Reading the interface of a minibinder against SirA

The starting design is a 78-residue minibinder that lays its first helix and first strand against a mostly helical surface of the sporulation inhibitor of replication protein SirA. The structures and outcomes that follow are all in silico predictions, with binding judged from a model of the interface and never measured.

Target sequence: MRHYQLFLLEEDVAQHYFGQESKLFHLFLERTMASPEQKQIIDLQIEYISKPMPGLLLQQKMMAAFSNLSSYKVNKHIHVLDLAQPESCAELLIHKKHLSLTSTGEIEAETMFFEVLRKIDPCFFAINFETHRFGWLNPIKQVKFV

Starting binder sequence: MIIVYVFKLQDEDSALFLAKFIVRKRLEAIGDPNTKVEIERERYIDKKDGKKKLRVTVYLYYKKDGKKVKEILIFETK

A model of the two together, with the target as the first chain:
Amino acid sequence: MRHYQLFLLEEDVAQHYFGQESKLFHLFLERTMASPEQKQIIDLQIEYISKPMPGLLLQQKMMAAFSNLSSYKVNKHIHVLDLAQPESCAELLIHKKHLSLTSTGEIEAETMFFEVLRKIDPCFFAINFETHRFGWLNPIKQVKFV
Amino acid sequence: MIIVYVFKLQDEDSALFLAKFIVRKRLEAIGDPNTKVEIERERYIDKKDGKKKLRVTVYLYYKKDGKKVKEILIFETK
């Protein structure tokens, strides 16, 4: 099972940190371990470097891309691709300030979500906190994982 | 009225970049073309860890609802 969180960064920030992605990862990782007081400060910093999550646009693009597939289900902000052959399941949750993506089996379902997201905005930054893997979104567009 | 924000950054490059970036965002949000800006840079040796640190202090002076505001943004390396 793979757990990703995706953040949408300001273009100037993404440009500045291109090739320096570990610094962005460290900021988000530090937030997960911060005291409540430190978390407020870190959250303010994250807010300044981030673009508003375009939740309505994301919802519309996911439905436009997948509504014809029997493997696709959506309920409010929860989008599911459940593929049978090969087995691949991914669940995307659209939050106000980030996205949560949980994936099992083969990578096809999560890749389908990533393809939609990368076409909307190149500044999505994906993090797997459990494996310390991170990078700019999109296995198809040479997303760098360190 | 005095408002203070403190940001802790990983290194000098981040402190200098984010100082410029975040201050620009603050100026846009304030929206007052008469806002005065003062910037101070200080390098020092932190007594607790012996490391060379950078502090960038930005002072913004503007008016909100007829009242004078002094806003201080501090960008420090860890």

From the binder's strand, Tyr5 rests on target Leu44, and Phe7 on Leu44, Gln45 and Tyr48. From its helix, Phe17 and Phe21 cover the target around Val13, while Ile22, Lys25 and Arg26 gather at target Tyr48. Binder Asp13 and Ser14 hydrogen-bond to target His16 and Tyr17, and binder Gln10 lies against target Lys23 and His26. Salt bridges join binder Asp11, Arg24, Lys25 and Lys78 to target Lys23, Asp12, Glu10 and Glu30, respectively.

Each candidate is made from, and compared with, the best design so far, called the incumbent. Substitutions always refer to the binder.

The first candidate carries K8R, and predicted affinity is essentially unchanged. Lys8, on the first strand, only grazes target Gln45, and arginine does the same with the same charge. The starting design remains the incumbent.

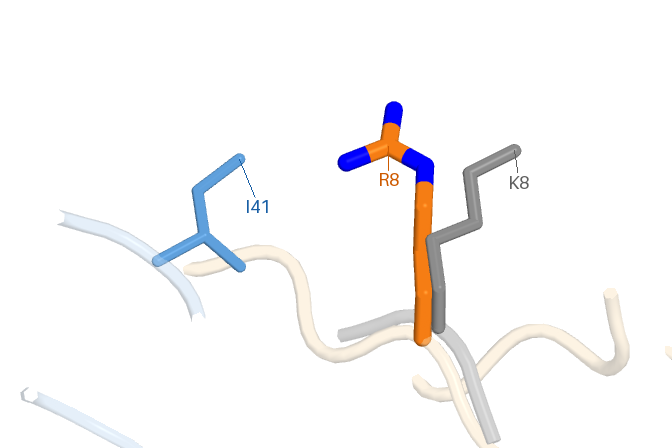
K8R near target Ile41, with the old side chain in gray, the new one in orange and target residues in blue. Each close-up shows one of several predicted models, with close polar atoms joined by dashes; some don't hold up in repeat predictions, and the text doesn't count them.

With R24K, in the helix, the modelled interaction stays about as strong. Arg24 forms a salt bridge with target Asp12, whereas the shorter lysine hardly reaches it. That bridge seems to contribute little, as is common for ion pairs exposed to water. Arginine stays.

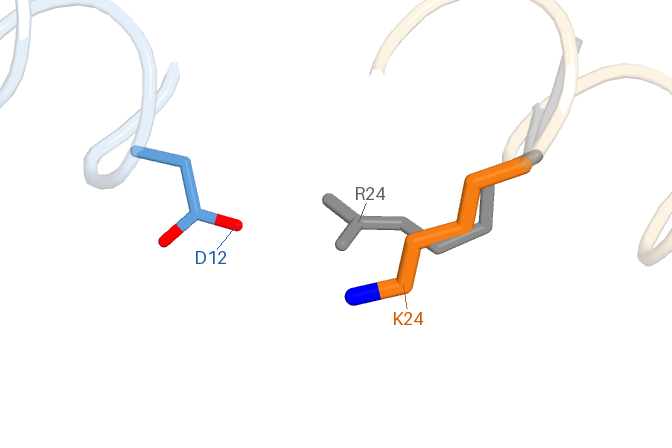
R24K beside target Asp12.

The substitution I22W is inferior by the score. Ile22 sits against target Tyr48, and tryptophan spreads over Leu44 and Gln45 as well. Other contacts shift too: binder Arg26 gains a hydrogen bond to Tyr48, Asp11 settles against target Lys23, and Phe21 picks up Tyr48 but leaves target Asp12. The bulky ring may disturb the seating of the helix, though the contacts alone do not explain the loss. Ile22 is kept.

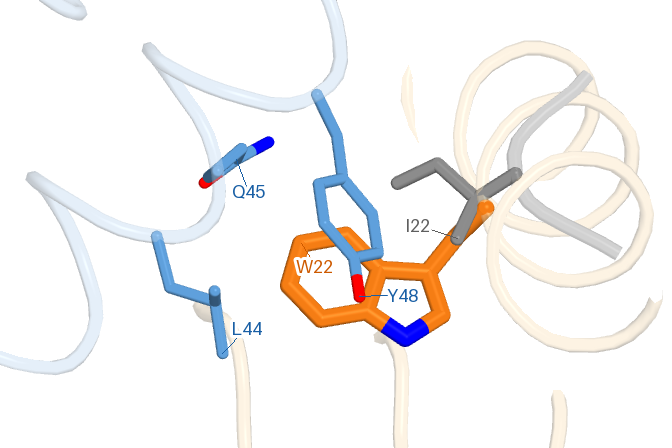
I22W with target Leu44, Gln45 and Tyr48.

F17Y leaves predicted affinity about level. The binder's ring still lies on target Val13, His16 and Tyr17, and its new hydroxyl allows hydrogen bonding to the backbone of target Asp12 and Val13. Such bonds replace bonds to water, which may be why they bring no net gain. The incumbent keeps phenylalanine.

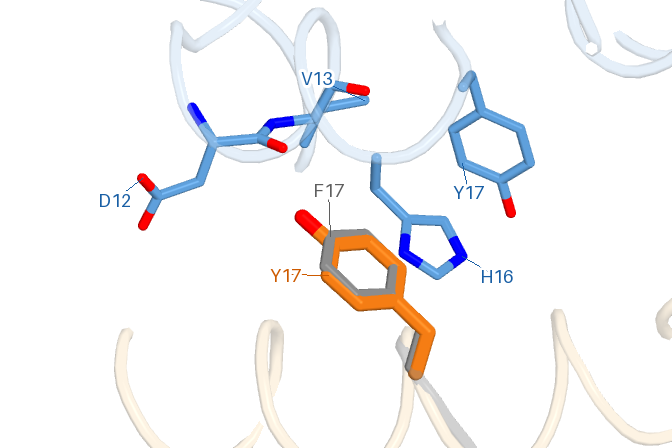
F17Y among target Asp12, Val13, His16 and Tyr17.

Next comes Q10E, and the modelled interaction gets stronger. Gln10, in the loop before the helix, leans on target Lys23 and His26. Glutamate gives up the Lys23 contact but stays on His26 and forms a hydrogen bond to it. A carboxylate is a better acceptor than an amide of similar size, and its charge plausibly suits a patch made of histidine and lysine. This candidate becomes the incumbent.

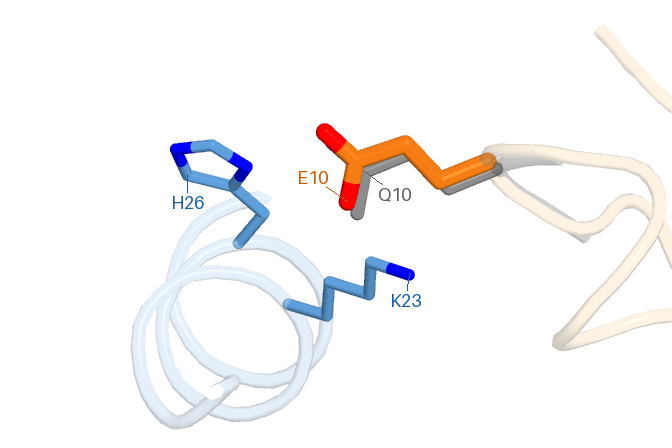
Q10E beside target Lys23 and His26.

One position along, D11R makes predicted affinity far lower. Asp11 forms a salt bridge with target Lys23, and with arginine the model can no longer place the binder reliably, so there are no new contacts to read. The likely cause is a long, positive side chain facing the positive lysine. Aspartate is retained.

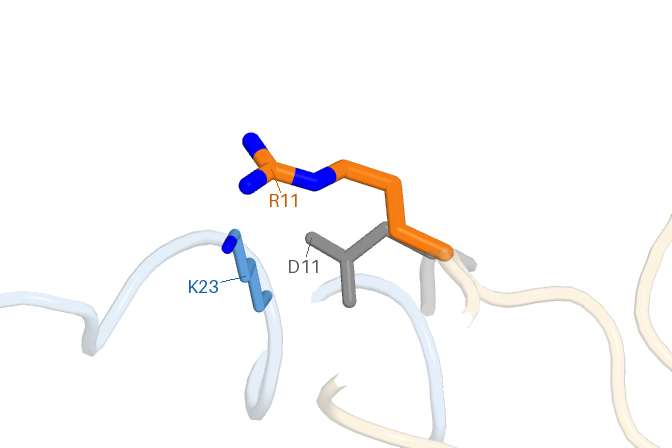
D11R near target Lys23.

S14D ties with the incumbent by the score. Ser14, in the helix, hydrogen-bonds to target Tyr17. Aspartate rests against that ring, bonds to target His16 and makes a salt bridge with Lys23. Meanwhile binder Asp13 loses its own bond to His16, and binder Phe17 comes off target Tyr17. Gains and losses appear to cancel, and serine stays.

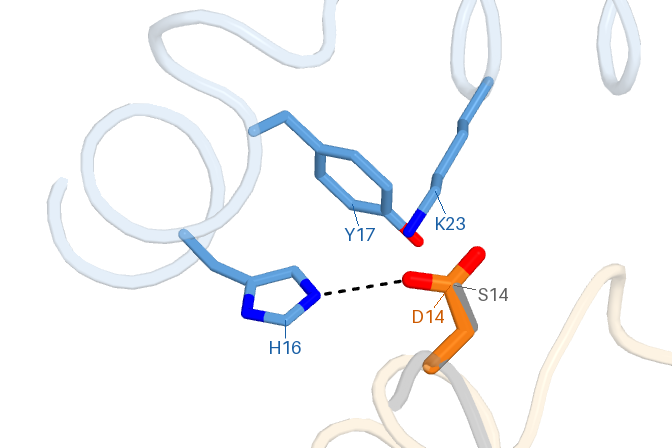
S14D with target His16, Tyr17 and Lys23.

For V69I, the modelled interaction is much as before. This position is on the binder's fourth strand, where neither valine nor isoleucine keeps any steady contact with the target. The extra carbon is not carried forward.

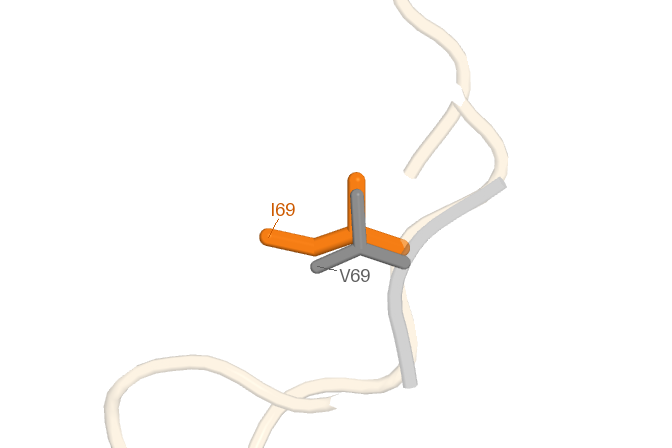
V69I, with no target residue close enough to be drawn.

The following candidate combines L9F with I22E, and it is far inferior by the score. In the incumbent, Leu9 brushes target Gln45 and Ile22 rests on Tyr48; the variant has no dependable binding pose. Glutamate may put a charge where a nonpolar contact is needed, or phenylalanine may crowd the end of the strand. The two effects cannot be separated here, and both substitutions are dropped.

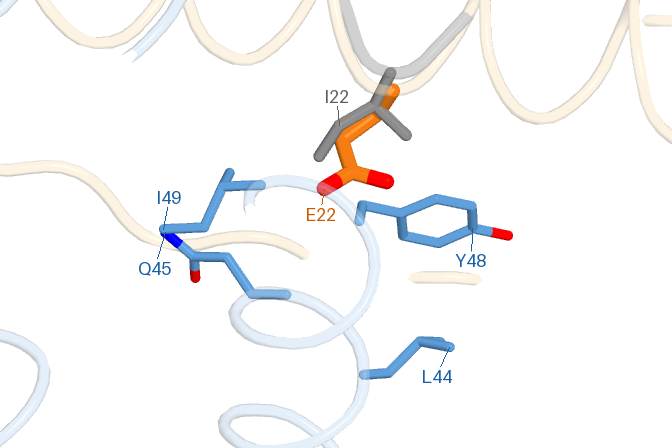
I22E, with the variant laid onto the incumbent's pose, near target Leu44, Gln45, Tyr48 and Ile49.

K8R returns, now alongside binder Glu10, and predicted affinity hardly moves. Either side chain just skims target Gln45, so the nearby new acid seems to make no difference to this position. Lysine remains.

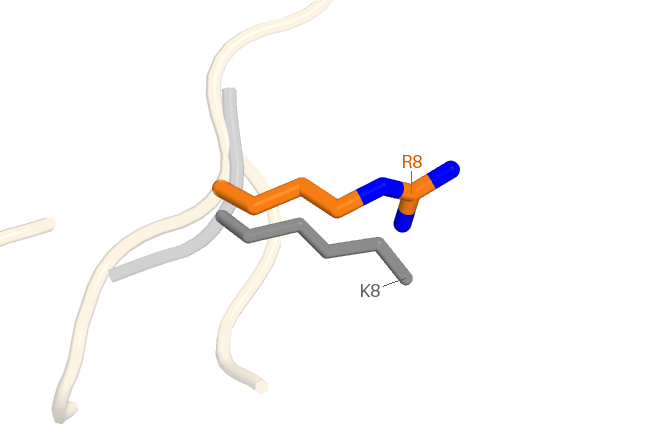
K8R, with no target residue near enough to be shown.

With L18A the modelled interaction gets weaker. Leu18, in the helix, lightly touches target Tyr17, Gln45 and Ile49, and alanine holds none of them. Two hydrogen bonds also disappear, from binder Glu10 to target His26 and from binder Ser14 to target Tyr17. The leucine probably fills space that steadies its surroundings, so even a residue with faint contacts can matter. The incumbent stands.

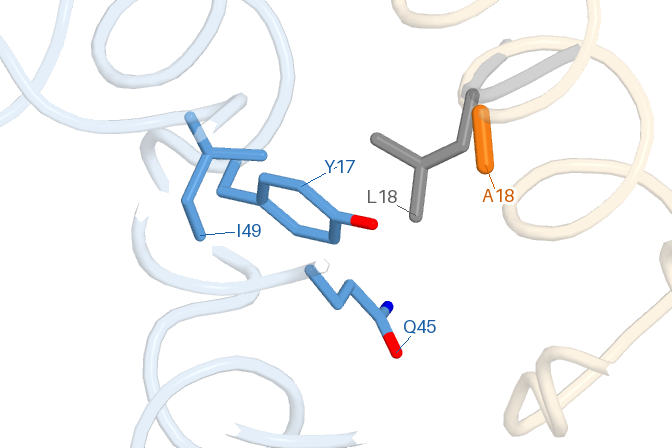
L18A with target Tyr17, Gln45 and Ile49.

V6T and L18M arrive together, and predicted affinity is higher. On the strand, threonine grazes target Ile41 just as valine does. In the helix, methionine turns the light touches of leucine into real packing against target Tyr17 and Ile49. A long, flexible nonpolar chain reaching both would fit with the loss seen for alanine, but neither substitution is tested alone, so the credit belongs to the pair. Both enter the new incumbent.

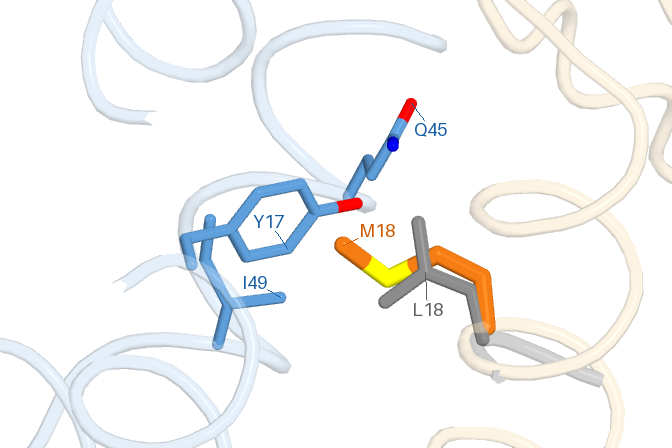
L18M with target Tyr17, Gln45 and Ile49.

On this background K8R is once more level by the score. Its contact with target Gln45 is as marginal as that of lysine, and the incumbent is unchanged.

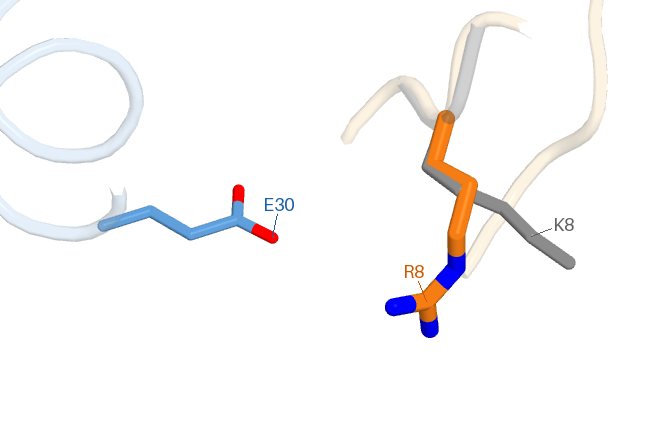
K8R, shown with target Glu30.

The substitution L9M strengthens the modelled interaction. Like leucine, methionine only brushes target Gln45, and the differences lie elsewhere. Binder Tyr5 gains contact with target Ile41 and binder Glu10 with target Lys23, while binder Lys25 leaves target Tyr48. The unbranched side chain may let the strand and loop settle better, although its own contacts do not account for the gain. Met9 is carried forward.

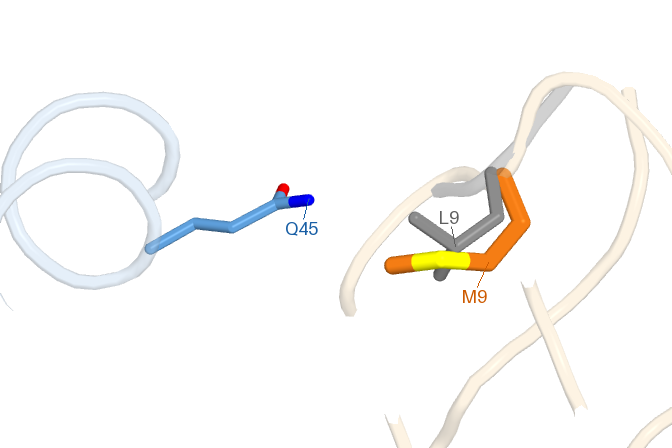
L9M beside target Gln45.

Predicted affinity is lower with F7L. In the incumbent, Phe7 lies across target Ile41, Leu44 and Gln45. Leucine loses Leu44 and scarcely reaches the other two, and binder Tyr5 slips off Ile41 as well. The broad, flat ring seems to cover this stretch of target helix in a way the smaller side chain cannot. Phenylalanine stays.

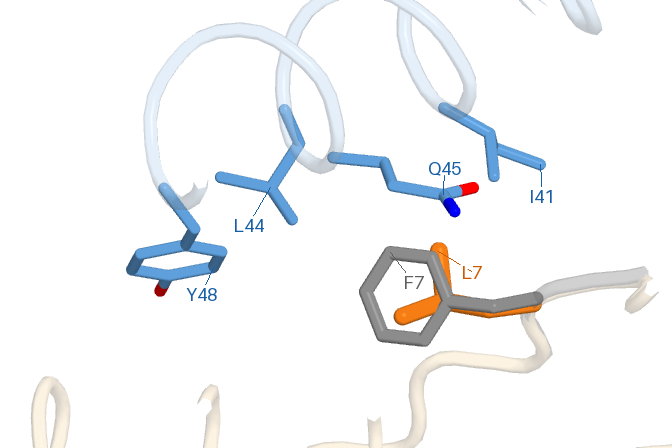
F7L with target Ile41, Leu44, Gln45 and Tyr48.

R26W produces no clear change in the modelled interaction. Arg26 rests on target Tyr48, and tryptophan adds Leu44, while binder Ile22 gains target Ile49 and binder Lys25 returns to Tyr48. The position accepts a large ring, but the added contacts bring no evident benefit, and arginine is kept.

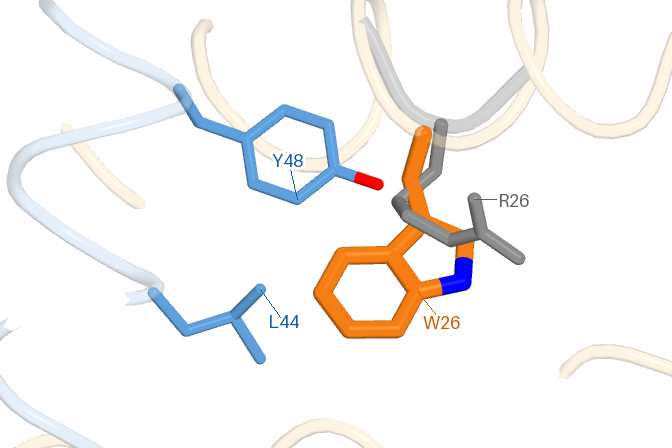
R26W with target Leu44 and Tyr48.

The best design overall is the incumbent carrying V6T, L9M, Q10E and L18M. Its interface is modelled with confidence, and its predicted affinity is far higher than that of the starting design.

Final binder sequence: MIIVYTFKMEDEDSALFMAKFIVRKRLEAIGDPNTKVEIERERYIDKKDGKKKLRVTVYLYYKKDGKKVKEILIFETK

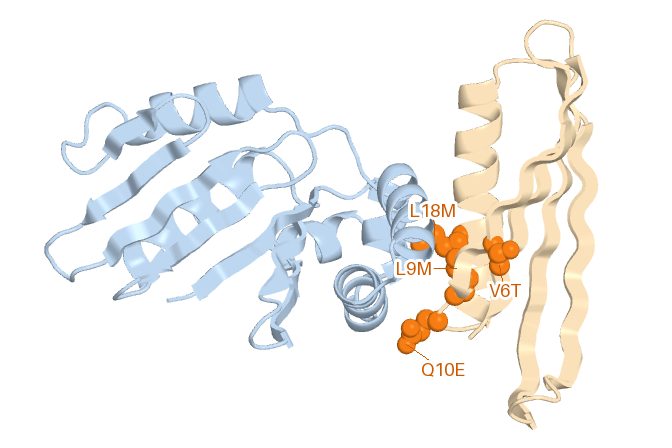
The whole final complex, with the target in pale blue, the binder in pale orange and the side chains that differ from the start as orange spheres.

Against SirA, the predictions favor a nonpolar contact surface with acidic residues beside it. Target Ile41, Leu44 and Gln45 are better covered by phenylalanine than leucine at binder position 7. Target Tyr17 and Ile49 appear to suit a long nonpolar side chain at 18, with methionine favored in the company of Thr6. Target Tyr48 is better served by isoleucine than tryptophan at 22, and methionine is preferred to leucine at 9. Either phenylalanine or tyrosine at 17 can cover target Val13, His16 and Tyr17. Facing target His26 and Lys23, the model favors glutamate at 10 and aspartate at 11.

The predictions argue against a positive charge at binder position 11, smaller side chains at 7 or 18, and the pairing of Phe9 with Glu22. They are largely indifferent to the substitutions tried at 8, 14, 24, 26 and 69, and an added contact does not by itself raise predicted affinity.